Researcher: The surface this nanobody covers is a mostly helical patch, mixing hydrophobic and charged side chains, on the tRNA(fMet)-specific endonuclease VapC from Methanobrevibacter.

Target: MSKPYFLDTSFIIAYAIATDNHHIKTEHLEDIILNNPCHINNGILNECITVSYNKTKSLKISQEVYYIIIDNFKILNEYNIVNYNAKTMDLFNKHNGKLSFTDSGIITTMKENNIFDLLTFDTQFKKENSINVIDK

Starting nanobody: QVQLVESGGGLVQPGGSLRLSCAASGSIFPASTVGWYRQAPGEQRESVASMTRNGRTDYADSVKGRFTISRDNAKNTVALQMNSLKPEDTAVYYCHALGTRRFRIKEYWGQGTQVTVSS

Structure prediction before any mutation:
Amino acid sequence: MSKPYFLDTSFIIAYAIATDNHHIKTEHLEDIILNNPCHINNGILNECITVSYNKTKSLKISQEVYYIIIDNFKILNEYNIVNYNAKTMDLFNKHNGKLSFTDSGIITTMKENNIFDLLTFDTQFKKENSINVIDK
Amino acid sequence: QVQLVESGGGLVQPGGSLRLSCAASGSIFPASTVGWYRQAPGEQRESVASMTRNGRTDYADSVKGRFTISRDNAKNTVALQMNSLKPEDTAVYYCHALGTRRFRIKEYWGQGTQVTVSS
Repeated sequence: MSKPYFLDTSFIIAYAIATDNHHIKTEHLEDIILNNPCHINNGILNECITVSYNKTKSLKISQEVYYIIIDNFKILNEYNIVNYNAKTMDLFNKHNGKLSFTDSGIITTMKENNIFDLLTFDTQFKKENSINVIDK
Repeated sequence: QVQLVESGGGLVQPGGSLRLSCAASGSIFPASTVGWYRQAPGEQRESVASMTRNGRTDYADSVKGRFTISRDNAKNTVALQMNSLKPEDTAVYYCHALGTRRFRIKEYWGQGTQVTVSS
């Protein structure tokens, strides 16, 4: 039985790009990615393209990251969520700005879509009790 | 293991033409960004030409208008047509592909083929 997962930028970059410091950590998570529906939102798409370029200085690699996302992941449109900005601002305040507005938007998107498992290497997410962080 | 094999290099006089070809041992090119890099002795390897899987091309400024990249997905080959060759084009030319396997980016390089432009 498959179950939905949400991915953030740190995980996607580490998984896709062999030179990332966290790439080796993703080896045990490959079966999850290949066998379950994987989700992001628009904020994560925007970050992935920019971060992959900043990290590699390669438009070619950023383009491959784009293709991986478009071909294989579901993009949930966070702006379809009623009161998305207000809900996300509440989470940003709850975490005292330690989670960025984009990262707080991940939690909003996950809760509104009944997704509770997040693949990330950002440990700040472990402070959010409503989600399960998967980093191993 | 997918391998890339270049051919078509050699010695040519200034103003001449060469056509490089690159064959892959597996069918990776239809879903790959393909390209050609070159490296002269003592220089860094530089991108010469690339083509995305949707056909968008990019060329180094030094070769624009003289070099043309193409691909033949049925033959699983990539080519570089080099016209109006100059001594500064002398280098080892490498076939390159970026693709995706199991949602990970995979990079492939050929062994290189020497191009020498000299009288």

Modeller: The interfaces are computer models, and every effect on binding is predicted from them, not measured. Numbering runs sequentially along each chain, not by an antibody scheme, and all mutations are in the binder.

Researcher: In CDR3, R102 contacts target Y15, E30 and L34, and F103 rests against target Y15, I33, L34 and N72. In CDR2, T52 grazes target Q63 and Y67. Is binding preserved, improved or reduced following T52S, R102L and F103D?

Modeller: Greatly reduced, by prediction, with no reliable placement on the target. Losing the salt bridge to E30 and putting a charge among hydrophobic residues may both contribute.

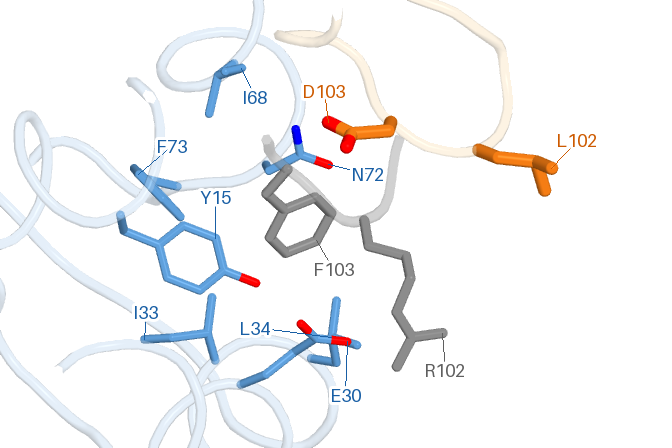
F103D and R102L overlaid on the earlier pose near target Y15, E30 and L34, with old side chains gray, new ones orange and target residues blue. Here and below, any dashes link polar atoms that lie close in one sampled model; the discussion ignores those that don't recur across predictions.

Researcher: R53 lies against target Y67 and pairs with D71, while L98 contacts target K60, I61 and E64. Binder S50 and G99 skim K60 and E64, respectively. Do S50F, R53G, L98A and G99I make the binder stickier?

Modeller: No, it is predicted to be far less sticky, and its docking is uncertain. Contacting side chains shrink while small ones grow, plausibly creating both gaps and crowding.

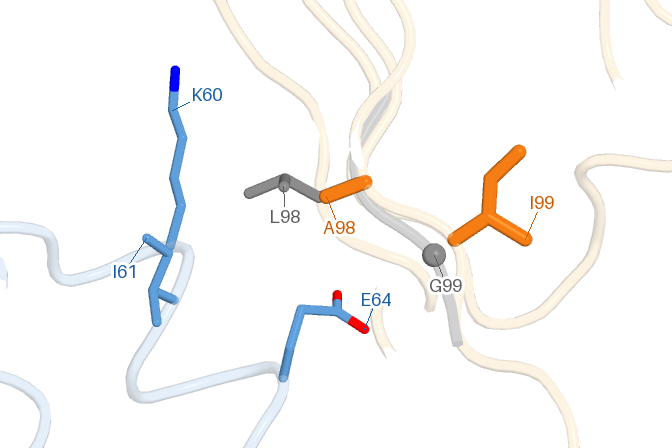
L98A and G99I overlaid on the earlier pose, with target K60, I61 and E64.

Researcher: R104 hydrogen-bonds to target T26 and the Y15 backbone, leans on H23 and pairs with E30. Would you expect R104F, with R102V and F103V, to destabilise the complex?

Modeller: Yes, severe destabilisation is predicted, with no clear binding mode. Both arginines facing target E30 disappear, which may explain it.

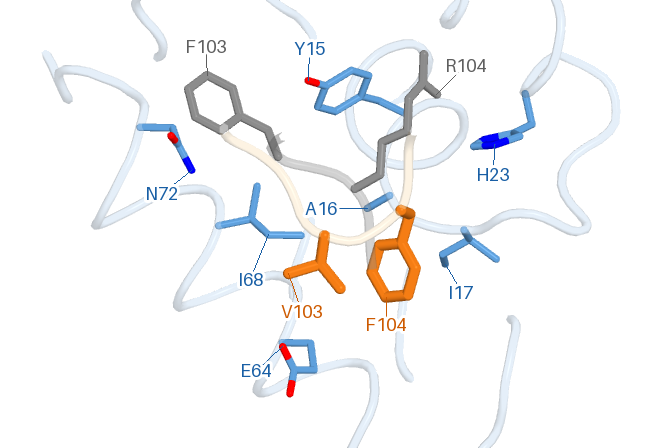
R104F and F103V with target Y15, H23 and N72.

Researcher: I105 in CDR3 touches target A16 and E64, bonding backbone to backbone with A16. How does binding fare following I105N?

Modeller: Predicted binding falls sharply, and the binder finds no settled position. Asparagine could make the same backbone bond, so the hydrophobic side chain probably matters.

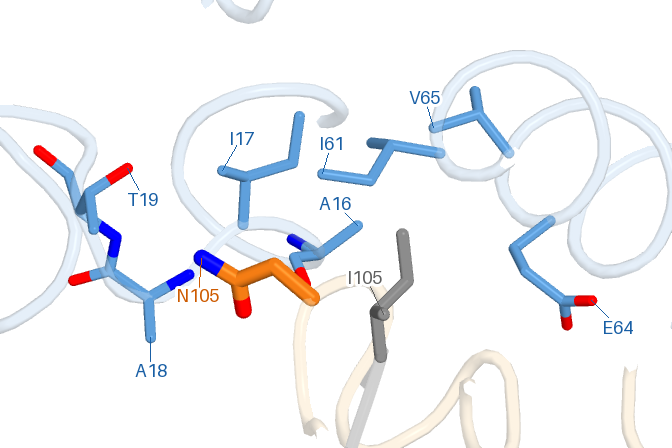
I105N overlaid on the earlier pose, with target A16, I61 and E64.

Researcher: N54 in CDR2 brushes target Y67. Does N54R, with L98G and F103Y at those CDR3 packing sites, make the binder stickier?

Modeller: No, much less sticky in the prediction, which yields no dependable contacts. Lost leucine packing could contribute, but no mutation is isolated.

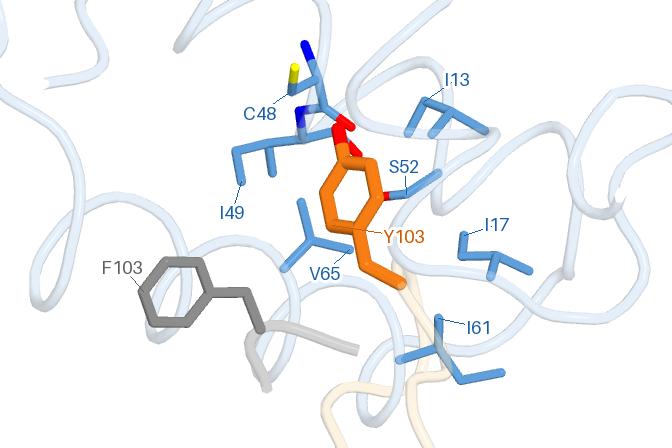
F103Y overlaid on the earlier pose, with target I17, I49 and I61.

Researcher: Would R102K alone, at the salt bridge to target E30, destabilise the complex?

Modeller: No, predicted stability stays about the same. Lysine keeps the bridge, the backbone bond to target Y15 and the L34 contact, suggesting either positive side chain serves. The starting design remains the incumbent.

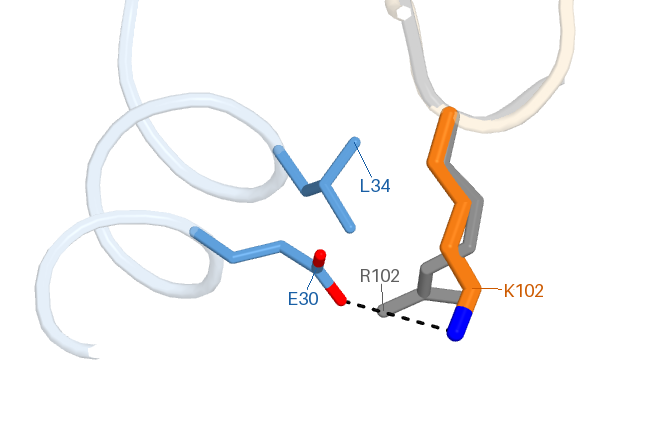
R102K with target E30 and L34.

Researcher: S50 and L98 sit by target K60, and R53 by target Y67 and D71. Is binding preserved, improved or reduced following S50L, R53K and L98F?

Modeller: Heavily reduced, as modelled, with no convincing complex. The charge survives, so added bulk or lysine's different geometry may be responsible.

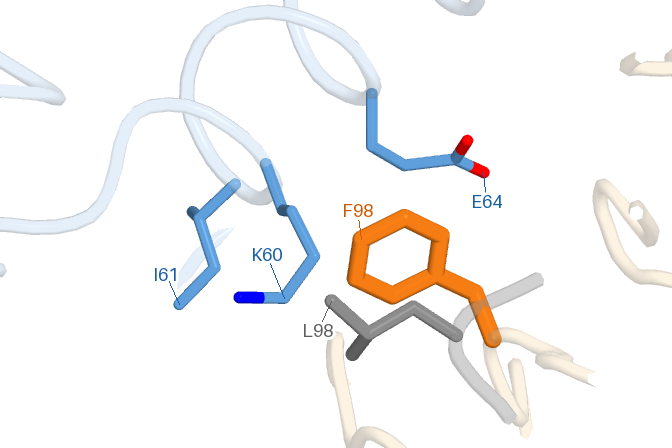
L98F with target K60, I61 and E64.

Researcher: Does F103M, replacing the ring against target Y15, I33, L34 and N72, make the binder stickier?

Modeller: Yes, it is predicted to be stickier and becomes the incumbent. Methionine trades target L34 for F73, while target E64 gains a backbone hydrogen bond from binder T33 and loses its bond to binder T100. Perhaps the rigid ring fits this spot awkwardly.

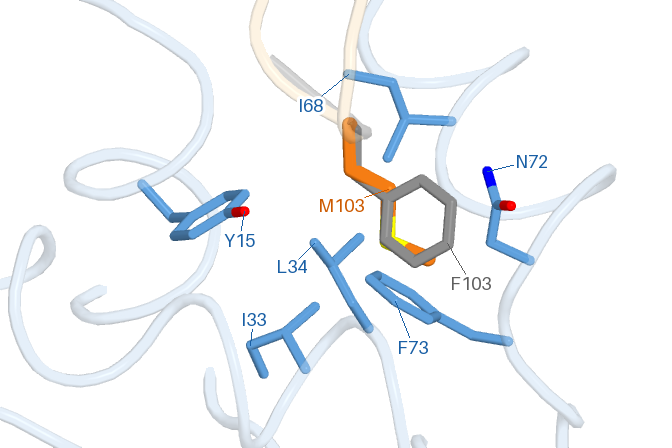
F103M with target Y15, I33, L34, N72 and F73.

Researcher: M103 now occupies that patch, between the arginines that pair with target E30. Would R102K, M103E and R104S destabilise the complex?

Modeller: Yes, a large loss is expected, and no trustworthy arrangement emerges. Since R102K alone is tolerated, suspicion falls on burying glutamate or removing R104's contacts.

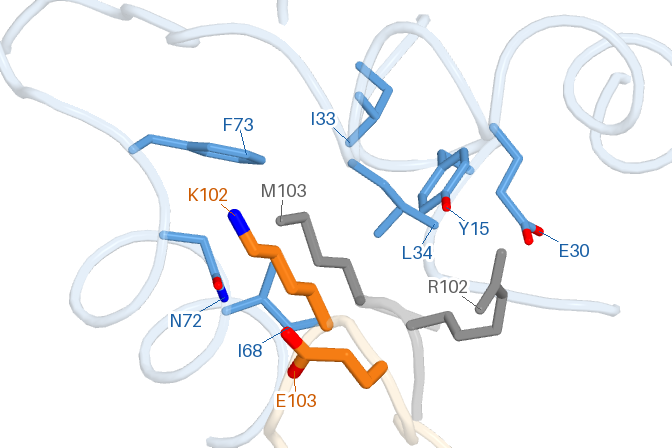
M103E and R102K overlaid on the earlier pose, with target Y15, E30 and I33.

Researcher: T33 in CDR1 hydrogen-bonds to target E64, and T52 still grazes target Q63 and Y67. What happens to binding with T33S and T52R, plus R102E and R104L opposite target E30?

Modeller: It drops steeply in the prediction, leaving the interface unresolved. Neither position can pair with E30 now, and the new glutamate may repel it.

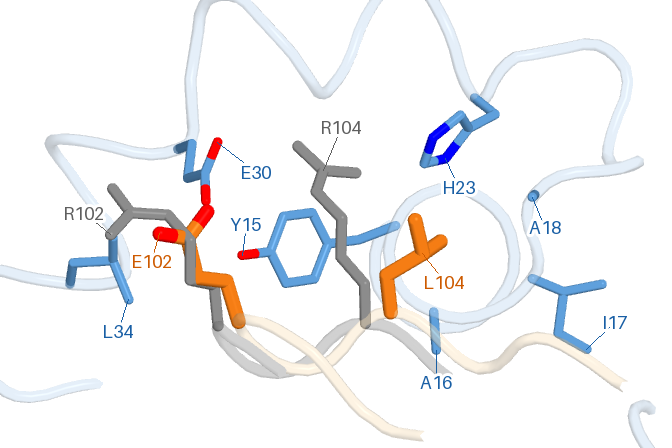
R104L and R102E with target Y15, H23 and E30.

Researcher: A31 in CDR1 only just reaches target E64. Does A31R make the binder stickier?

Modeller: No, about equally sticky by prediction, so the incumbent stays. Arginine pairs with target D71 and binder M103 reaches target L34, but binder T33 loses its backbone bond. These changes may offset one another.

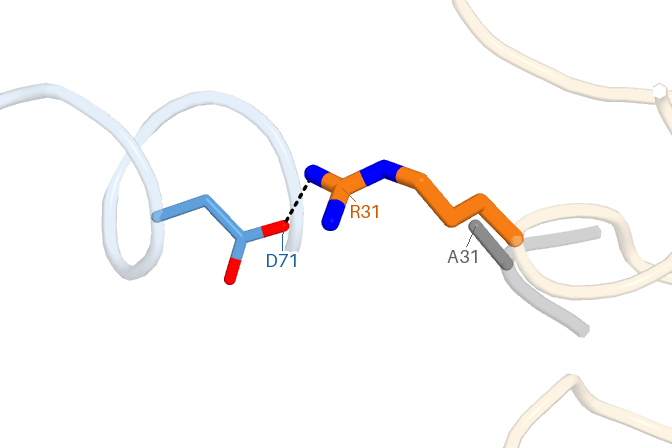
A31R with target D71.

Researcher: T52 lightly touches target Q63 and Y67, T100 rests on target I68, and K106 in CDR3 has no consistent partner. Would T52N, T100S and K106V destabilise the complex?

Modeller: No, it is predicted to be stabilised, and this variant becomes the incumbent. N52 hydrogen-bonds to target Q63 and Y67, and S100 keeps I68 while bonding through its backbone to target E64. Binder T33 switches from E64 to Q63, and binder L98 leaves E64. The reorganised bonds may help, though credit cannot be divided.

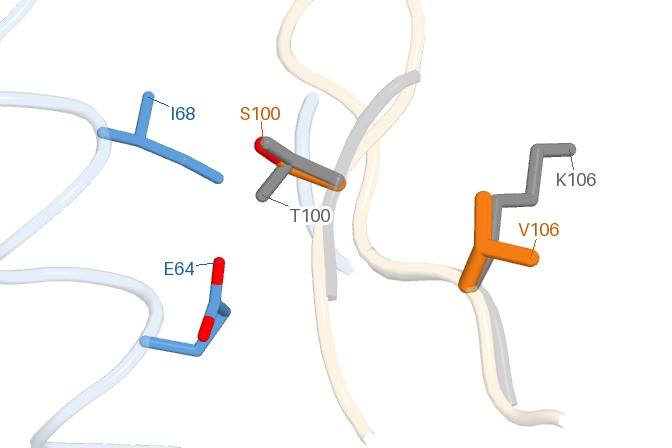
T100S and K106V with target E64 and I68.

Researcher: M103 here contacts target Y15, I33, L34, N72 and F73. Is binding preserved, improved or reduced following M103G?

Modeller: Roughly preserved, as computed, and the incumbent keeps methionine. Glycine makes only glancing contacts, while binder R104 gains a bond to the target's T26 backbone. Methionine's earlier benefit may therefore owe more to removing the ring than to its own packing.

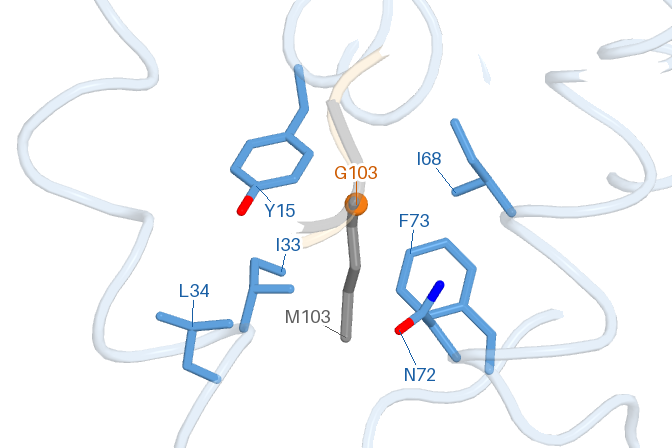
M103G with target Y15, I33 and F73.

Researcher: R53 pairs with target D71, R102 and R104 with target E30, and I105 nestles against target A16, I61 and E64. Do R53Y, R102L, R104D and I105R make the binder stickier?

Modeller: No, far less sticky is the prediction, with no credible docking. Removing those salt bridges while charging a hydrophobic contact probably undermines several parts of the site.

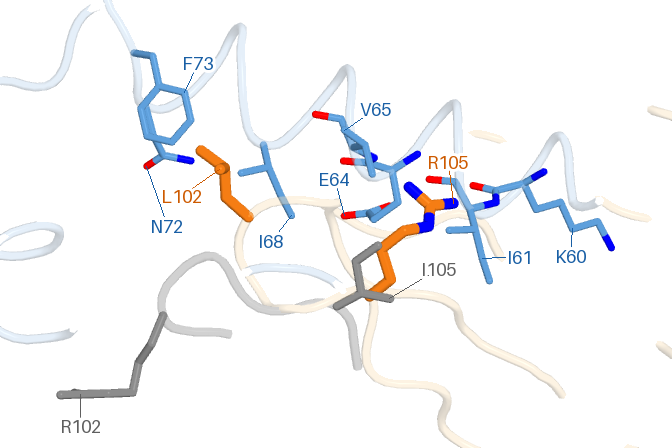
I105R and R102L overlaid on the earlier pose, with target I61, E64 and I68.

Researcher: T33 now hydrogen-bonds to target Q63. Would you expect T33V to destabilise the complex?

Modeller: Yes, predicted stability falls. Valine touches target K60 and Y67 instead, and binder N52 loses its bond to Y67. Valine is close to threonine in size, so the hydroxyl may help organise this polar region.

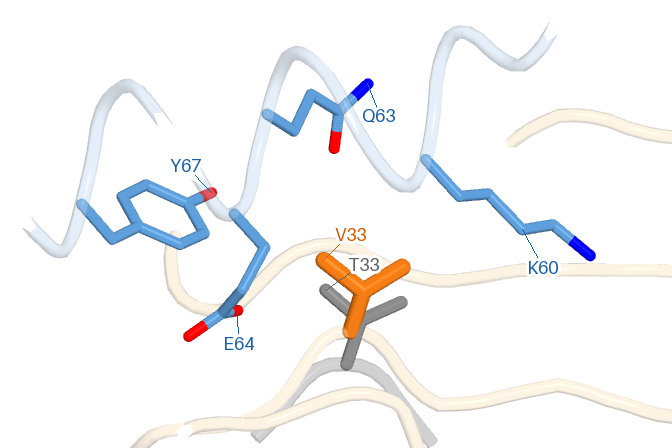
T33V with target K60, Q63 and Y67.

Researcher: A31, S32 and R56 have no lasting contacts, and N54 brushes target Y67. Is binding preserved, improved or reduced following A31K, S32L, N54D and R56V?

Modeller: Improved, by prediction, and all four carry forward. D54 hydrogen-bonds to target Y67 and presses against it, K31 grazes target D71, and binder T33 loses its bond to Q63. Aspartate is a good acceptor for a tyrosine hydroxyl, a plausible contribution that this variant does not isolate.

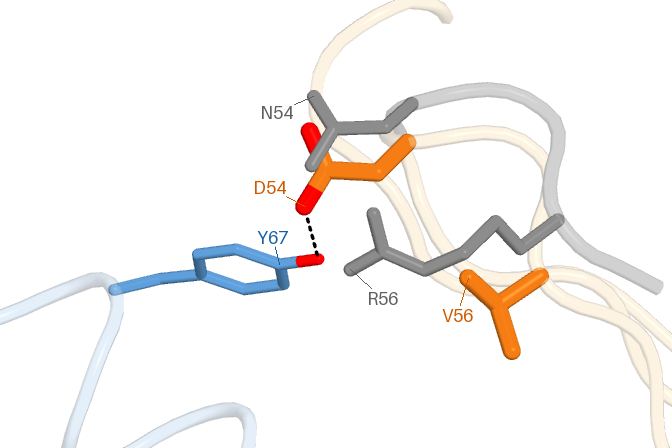
N54D and R56V with target Y67.

Researcher: R53 still lies on target Y67 and pairs with D71. Does R53G alone make the binder stickier?

Modeller: No, it is modelled as far less sticky. Glycine holds nothing, binder N52 loses its bond to Y67 and binder I105 leaves target I61, although M103 gains target I68. The arginine probably anchors CDR2.

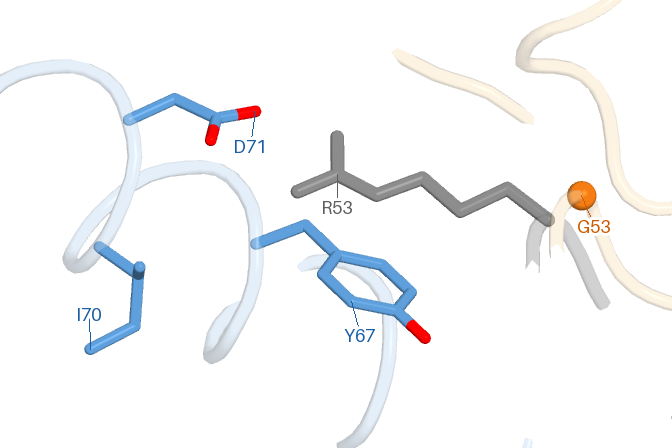
R53G with target Y67, I70 and D71.

Researcher: Which design is best overall?

Modeller: The incumbent carrying A31K, S32L, T52N, N54D, R56V, T100S, F103M and K106V. It is predicted to bind far better than the start, with a confidently modelled interface.

Final sequence: QVQLVESGGGLVQPGGSLRLSCAASGSIFPKLTVGWYRQAPGEQRESVASMNRDGVTDYADSVKGRFTISRDNAKNTVALQMNSLKPEDTAVYYCHALGSRRMRIVEYWGQGTQVTVSS

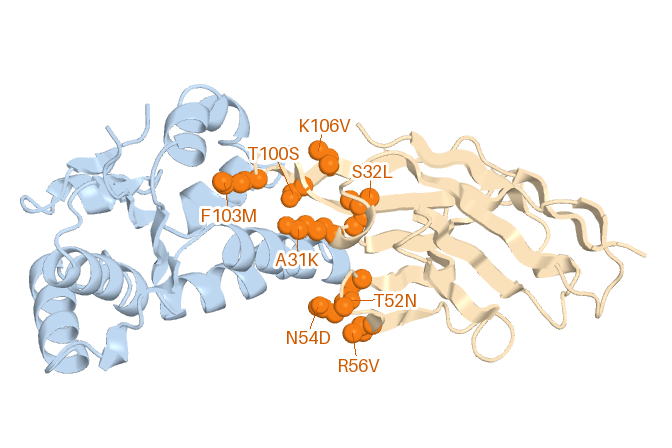
The whole final complex, with the target pale blue, the binder pale orange and side chains that differ from the start as orange spheres.

Researcher: What does this target want from a binder?

Modeller: The predictions favor positive charge facing its acidic residues: binder R53 at target D71, and binder R102 and R104 at target E30. Lysine also serves at 102, while the case for R104 rests on its contacts and on combined mutations. Single mutations support arginine at 53, hydrophobic isoleucine at 105 and threonine over valine at 33, though T33's final contacts do not explain that preference.

Around these, the favored design offers target Y67 polar partners at 52 and 54, keeps L98 against target K60 and I61, and hydrogen-bonds to K60 through framework Y37 and S47. Binder position 103 accepts methionine or even glycine, despite its many neighbours. The predictions argue against stripping the side chain from 53 or putting a polar one at 105 and, less directly, against resizing L98 or placing acidic residues at 102 to 104.